# Substitutions in a minibinder against truncated hemoglobin GlbO

A tryptophan, set among aromatic and aliphatic side chains, marked the binding site on GlbO, a group 2 truncated hemoglobin from Actinomycetota. The site also held several arginines, along with a methionine and a phenylalanine in loops.

Target sequence: MANVSQPNPQPASTPATFYEEVGGAPTFAQLTARFYEEVAKDELLRPLYPEEDLGPAERRLRMFLEQYWGGPHTYSDERGHPRLRMRHVPFHVGPLERDAWLRCMHIAIGSIDAATLDDDHRTALINYMEMAANSLVNSPL

Starting binder sequence: SKIDEKMKKYFLKEFRKFLEGLKKQGIIDQKMVDALMELFENKLKARIALANKMGMSPEEKFEALQTLLNQLKPGVNLYIATFGEDSDDDD

The 91-residue binder placed its third helix against target Trp101 and its neighbours. Its second helix lay against target Phe91, and a short strand near its C-terminus paired with target Arg83 and Arg85.

All structures and outcomes here were computed, and none was measured in an experiment. Each candidate carried one binder substitution and was compared with the working design, the best design up to that point.

## 1. Phe83Leu

With Phe83Leu, predicted binding suffered badly. Binder Phe83, at the end of the third helix, had nestled against target Leu48, Tyr49 and Trp101, while its backbone hydrogen-bonded to target Arg87. Leucine kept only the Tyr49 contact. Binder Ala81 gained contact with target Leu61, but binder Tyr79 left target Met86, and binder Ser87 lost its backbone pairing with target Arg83. The pocket probably needed the reach and flat face of the ring. The starting design was retained.

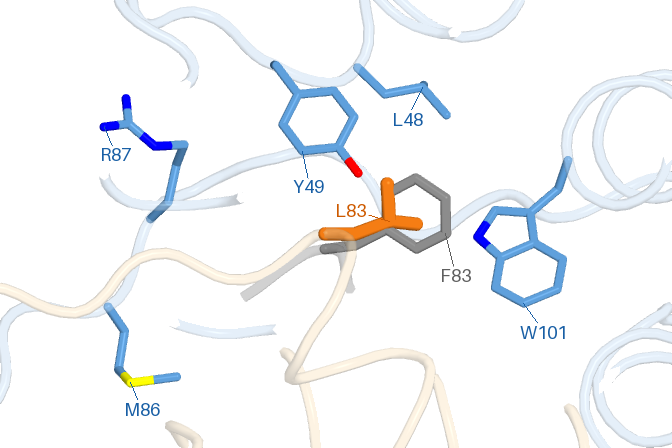
Phe83Leu, with the old side chain in gray, the new one in orange, and target Leu48, Tyr49, Met86, Arg87 and Trp101 in blue. Each close-up shows one of several predicted models, with close polar atoms joined by dashes; the description keeps to bonds found in a majority of the models.

## 2. Glu85Ser

Glu85Ser left the binder about as sticky toward the target as before, in the prediction. In the binder's strand, Glu85 had paired with the backbone of target Arg85 and formed salt bridges with target Arg85 and Arg87. Serine only grazed this region, and binder Ala35 lost contact with target Phe91. The salt bridges apparently added little, perhaps because water competes well for charged groups. Glutamate stayed.

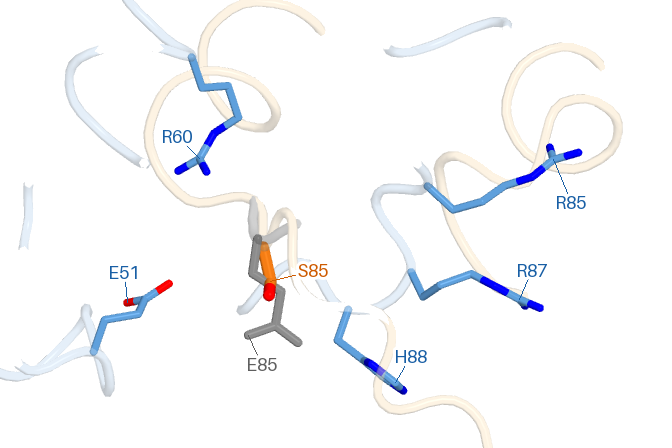
Glu85Ser beside target Glu51, Arg60, Arg85, Arg87 and His88.

## 3. Gln71Trp

Against the working design, Gln71Trp came out roughly equivalent in computed binding. Binder Gln71, in the third helix, had rested on target Met131. Tryptophan kept that contact, reached target Tyr128 and made a backbone hydrogen bond to target Ser135, while binder Leu78 lost contact with target Ala132. The gains and the loss may have cancelled, and the substitution was not kept.

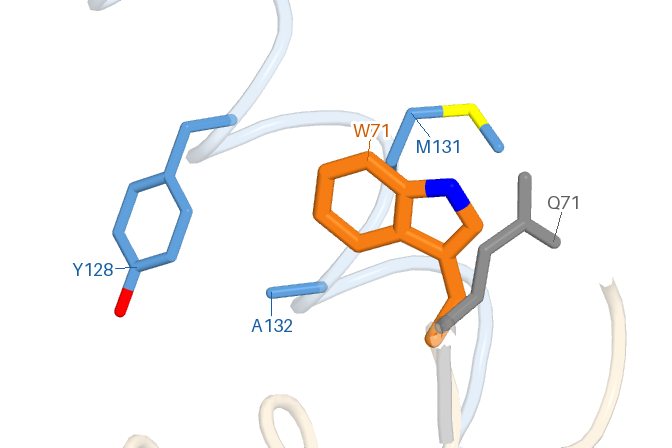
Gln71Trp with target Tyr128, Met131 and Ala132.

## 4. Leu36Gly

Leu36Gly had little effect on predicted binding. Binder Leu36, in the second helix, had leaned on target Phe91, which glycine scarcely reached. Binder Ala35 also lost that ring, and binder Leu39 lost target Leu136. However, binder Ile28 and Val76 came into contact with target Phe91, suggesting that other nonpolar groups could cover it instead. The working design was unchanged.

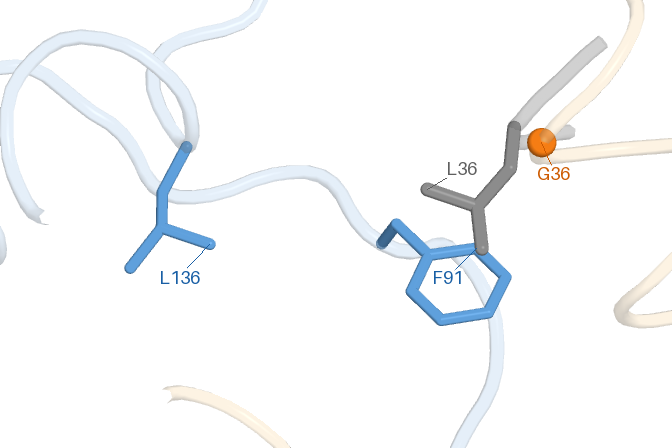
Leu36Gly near target Phe91 and Leu136.

## 5. Gln71Glu

With Gln71Glu, the binder was predicted to grip the target better. Glutamate lay against target Met131 just as glutamine had. Elsewhere, binder Gln25 lost its hydrogen bond to target Arg79, and binder Glu85 lost its packing against target Arg85. These contacts did not explain the gain. Since the two side chains are nearly the same size, a negative charge at that reach may have been favourable. Gln71Glu was carried forward.

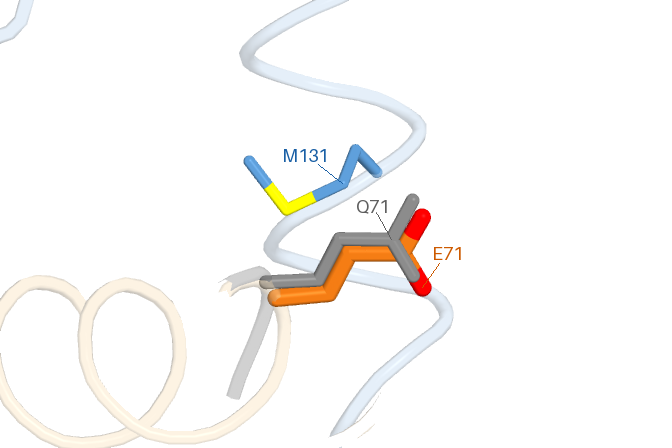
Gln71Glu next to target Met131.

## 6. Ser87Asp

Carrying Ser87Asp, the binder was expected to bind worse than the working design. Binder Ser87, in the strand, had paired with the backbone of target Arg83 and touched target Arg85. Aspartate preserved both interactions, adding packing against the former and a salt bridge to the latter. The contacts alone did not account for the decline, though stripping water from the carboxylate may have cost more than the bridge returned. Serine was retained.

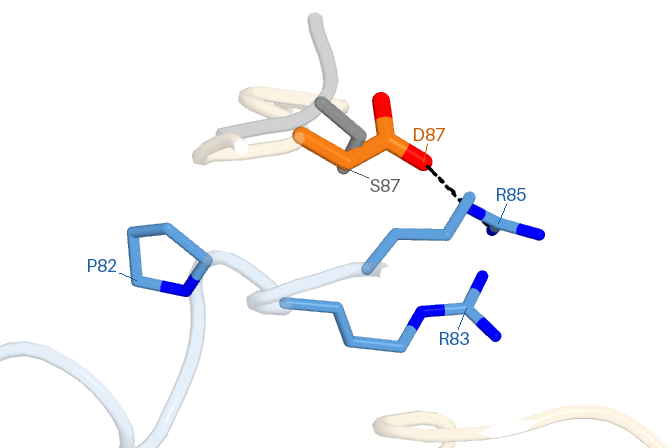
Ser87Asp alongside target Pro82, Arg83 and Arg85.

## 7. Arg47Trp

In the case of Arg47Trp, modelled binding suffered. Binder Arg47, in the second helix, had only brushed target Leu141, and tryptophan found no stable partner on the target. Binder Ile27 lost its backbone hydrogen bond with target Met86, and binder Ile80 lost contact with target Leu84. Exchanging a charged side chain for a bulky ring may have shifted how the binder sat. The candidate was dropped.

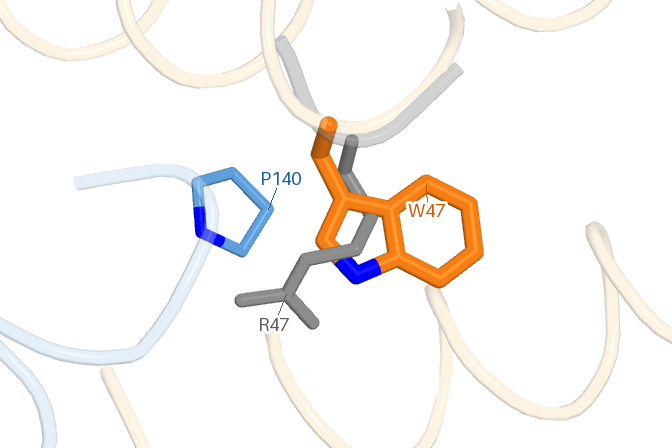
Arg47Trp near target Pro140, with the old binder laid onto the new pose.

## 8. Ala81Tyr

Ala81Tyr rendered the binder far less sticky toward the target in the prediction. Binder Ala81, in the third helix, had tucked its methyl group against target Phe64 and Tyr75, with its backbone hydrogen-bonded to target Arg60. The tyrosine variant could not be placed reliably, so its contacts were unknown. The space was probably too tight for an aromatic ring. Alanine stayed.

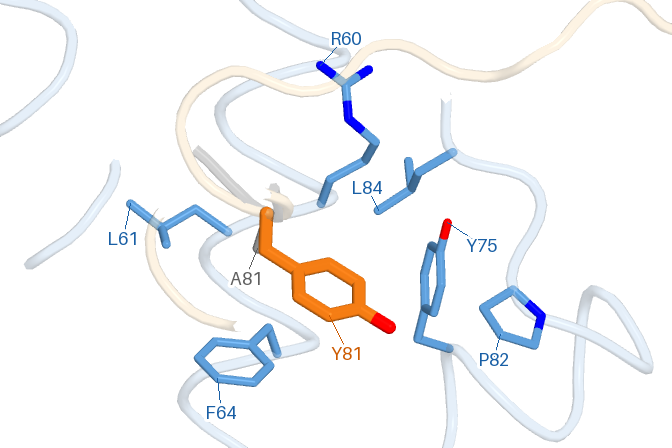
Ala81Tyr among target Arg60, Leu61, Phe64, Tyr75, Pro82 and Leu84.

## 9. Leu78Val

Compared with the working design, Leu78Val came out far worse in computed binding. Binder Leu78 had extended from the third helix into a hydrophobic patch formed by target Phe64, Trp101, Tyr128 and Ala132. No trustworthy arrangement of the complex emerged with valine. It is shorter, branches next to the backbone and suits helices less well, so it may have both underfilled the patch and strained the helix. Leucine was kept.

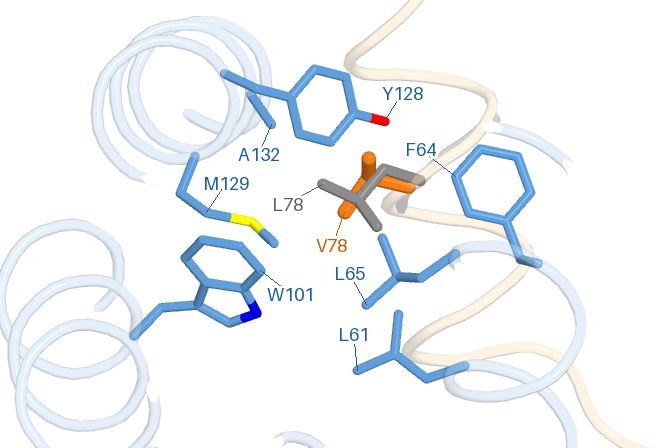
Leu78Val with surrounding target residues, including Phe64, Trp101, Tyr128 and Ala132.

## 10. Asn42Leu

Asn42Leu weakened predicted binding. Binder Asn42, in the second helix, had made only glancing contact with target Asn138. Leucine settled against target Pro140, and neighbouring binder Lys43 moved its hydrogen bond from the backbone of target Ser135 to that of Ser139. The new nonpolar contact may have come at the price of a poorer fit along the target's C-terminal stretch. The substitution was discarded.

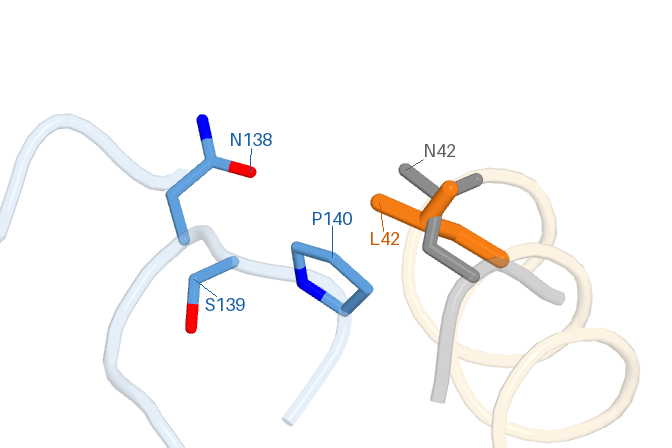
Asn42Leu beside target Asn138, Ser139 and Pro140.

## 11. Val76Phe

With Val76Phe, the modelled binder gripped the target far worse. Binder Val76, in the third helix, had hardly reached target Leu136. Phenylalanine pressed against target Met86, Pro90, Phe91 and Leu136, and gains elsewhere included a hydrogen bond from binder Tyr79 to the backbone of target His88. Yet binder Leu39 lost target Leu136 and Asn138, and binder Lys43 lost its hydrogen bond to target Ser135. The ring plausibly wedged the second helix away from the target. Valine remained.

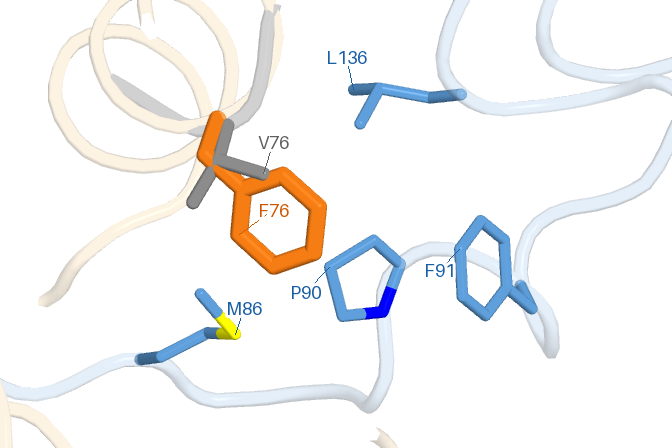
Val76Phe among target Met86, Pro90, Phe91 and Leu136.

## 12. Ala81Asp

Carrying Ala81Asp, the binder was predicted to bind far worse than the working design. Alanine had fitted against target Phe64 and Tyr75, whereas the aspartate variant had no dependable placement. Although target Arg60 was close by, a carboxylate was probably too large and too polar for this spot. Together with the tyrosine result, this suggested a need for a small side chain. Alanine was again retained.

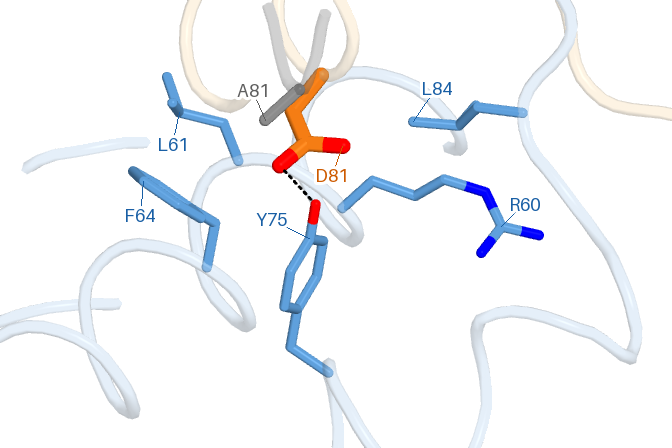
Ala81Asp with target Arg60, Leu61, Phe64, Tyr75 and Leu84.

## 13. Asn77Asp

For Asn77Asp, predicted binding improved. Binder Asn77, in the third helix, had lain against target Phe64, and aspartate did the same, so the contacts offered no explanation. The substitution added a negative charge with little change of shape, which might have suited the arginine-rich site at longer range. Asp77 joined Glu71 in the working design.

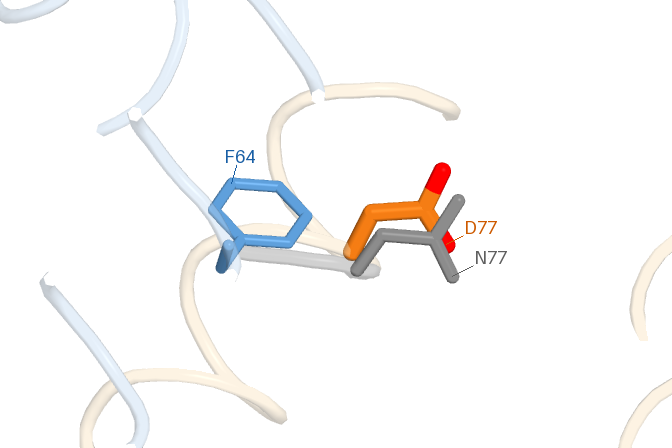
Asn77Asp next to target Phe64.

## 14. Glu71Asp

Glu71Asp made the modelled binder less sticky toward the target. Aspartate still touched target Met131, and binder Ser87 gained a hydrogen bond to target Arg85, so no lost contact accounted for the result. Charge alone seemed insufficient at binder position 71, where glutamate's extra methylene may have positioned the carboxylate better. Glutamate stayed.

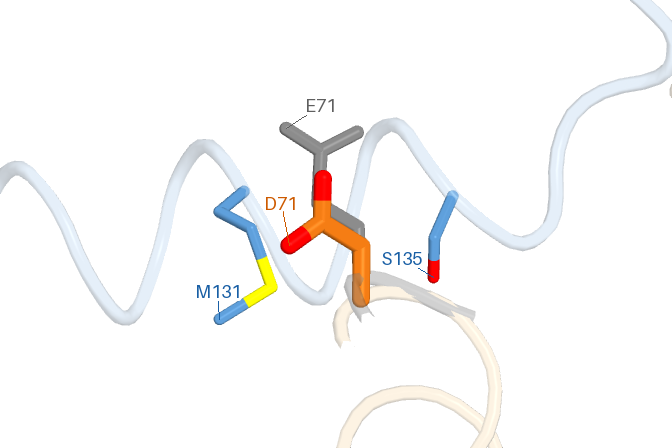
Glu71Asp near target Met131 and Ser135.

## 15. Glu71Gln

Set against the working design, Glu71Gln came out worse in predicted binding. It restored the starting residue and preserved the contact with target Met131. The result agreed with candidate 5 and indicated that glutamate's advantage persisted with binder Asp77 present. Both charge and length appeared to matter, and the reversal was not adopted.

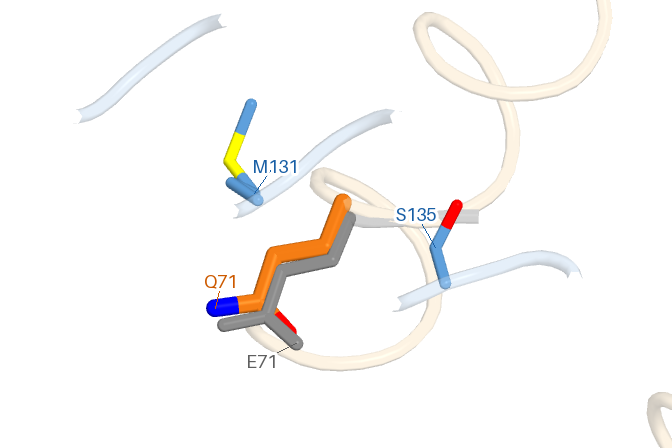
Glu71Gln with target Met131 and Ser135.

## 16. Pro74Gln

Pro74Gln improved computed binding. Binder Pro74, within the third helix, had touched target Met131. Glutamine kept that contact and also reached target Tyr68, lying against it and forming a hydrogen bond. Its amide was a plausible partner for a tyrosine hydroxyl. Removing proline may also have steadied the helix, and the two effects could not be separated. Gln74 entered the working design.

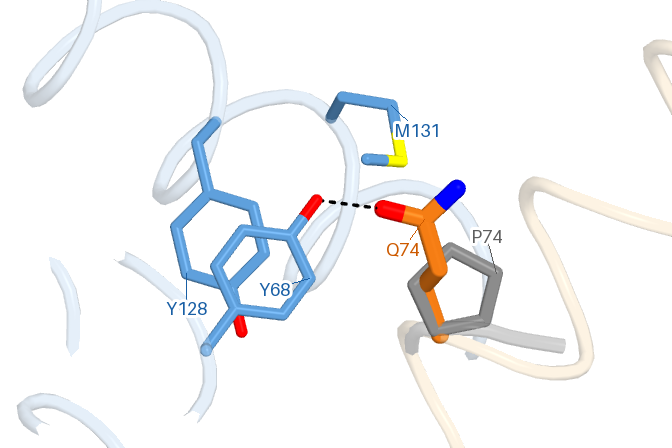
Pro74Gln beside target Tyr68, Tyr128 and Met131.

## 17. Asp77Val

With Asp77Val, the binder was expected to grip the target worse. Valine still met target Phe64, but binder Gln74 exchanged its hydrogen bond to target Tyr68 for a hydrogen bond and packing with target Tyr128. Binder Ser87 also gained contact with target Arg83. Loss of the negative charge was a possible cause, consistent with aspartate's earlier advantage over asparagine, and the rearranged glutamine may have contributed. Aspartate was kept.

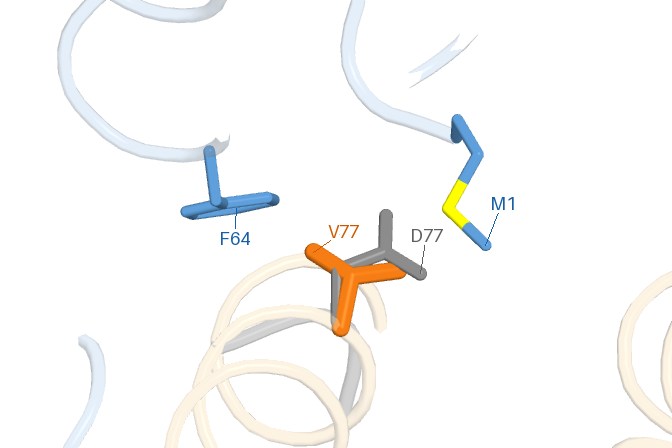
Asp77Val with target Met1 and Phe64.

## The final design

The best design overall carried Gln71Glu/Pro74Gln/Asn77Asp, all in the third helix. It was predicted to bind far better than the starting design, and its interface was modelled with confidence.

Final binder sequence: SKIDEKMKKYFLKEFRKFLEGLKKQGIIDQKMVDALMELFENKLKARIALANKMGMSPEEKFEALQTLLNELKQGVDLYIATFGEDSDDDD

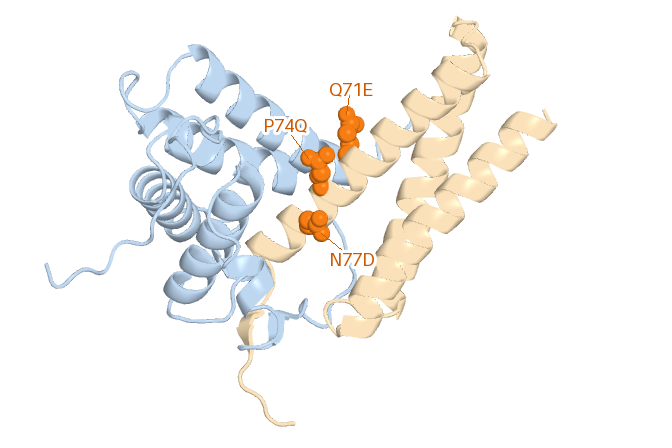
The whole final complex, with the target in pale blue, the binder in pale orange and the Gln71Glu/Pro74Gln/Asn77Asp side chains as orange spheres.

## What GlbO wanted from a binder

The predictions favoured a closely fitted nonpolar core on the binder's third helix: leucine at 78 and phenylalanine at 83 against target Trp101, and a small alanine at 81 against target Phe64 and Tyr75. Binder Tyr79, Ile80 and Thr82 also lined the interface but were not varied. The gains came from polar residues earlier in that helix: glutamate at 71 beside target Met131, glutamine at 74 reaching target Tyr68, and aspartate at 77 beside target Phe64.

The predictions weighed most heavily against shrinking binder residues 78 or 83 and enlarging 76 or 81. They also disfavoured leucine at 42, tryptophan at 47 and aspartate at 87, while positions 36 and 85 tolerated smaller residues. Added contacts, even a salt bridge, were a poor guide to predicted binding, which benefited from leaving the core intact and adjusting the charge and reach of the side chains beside it.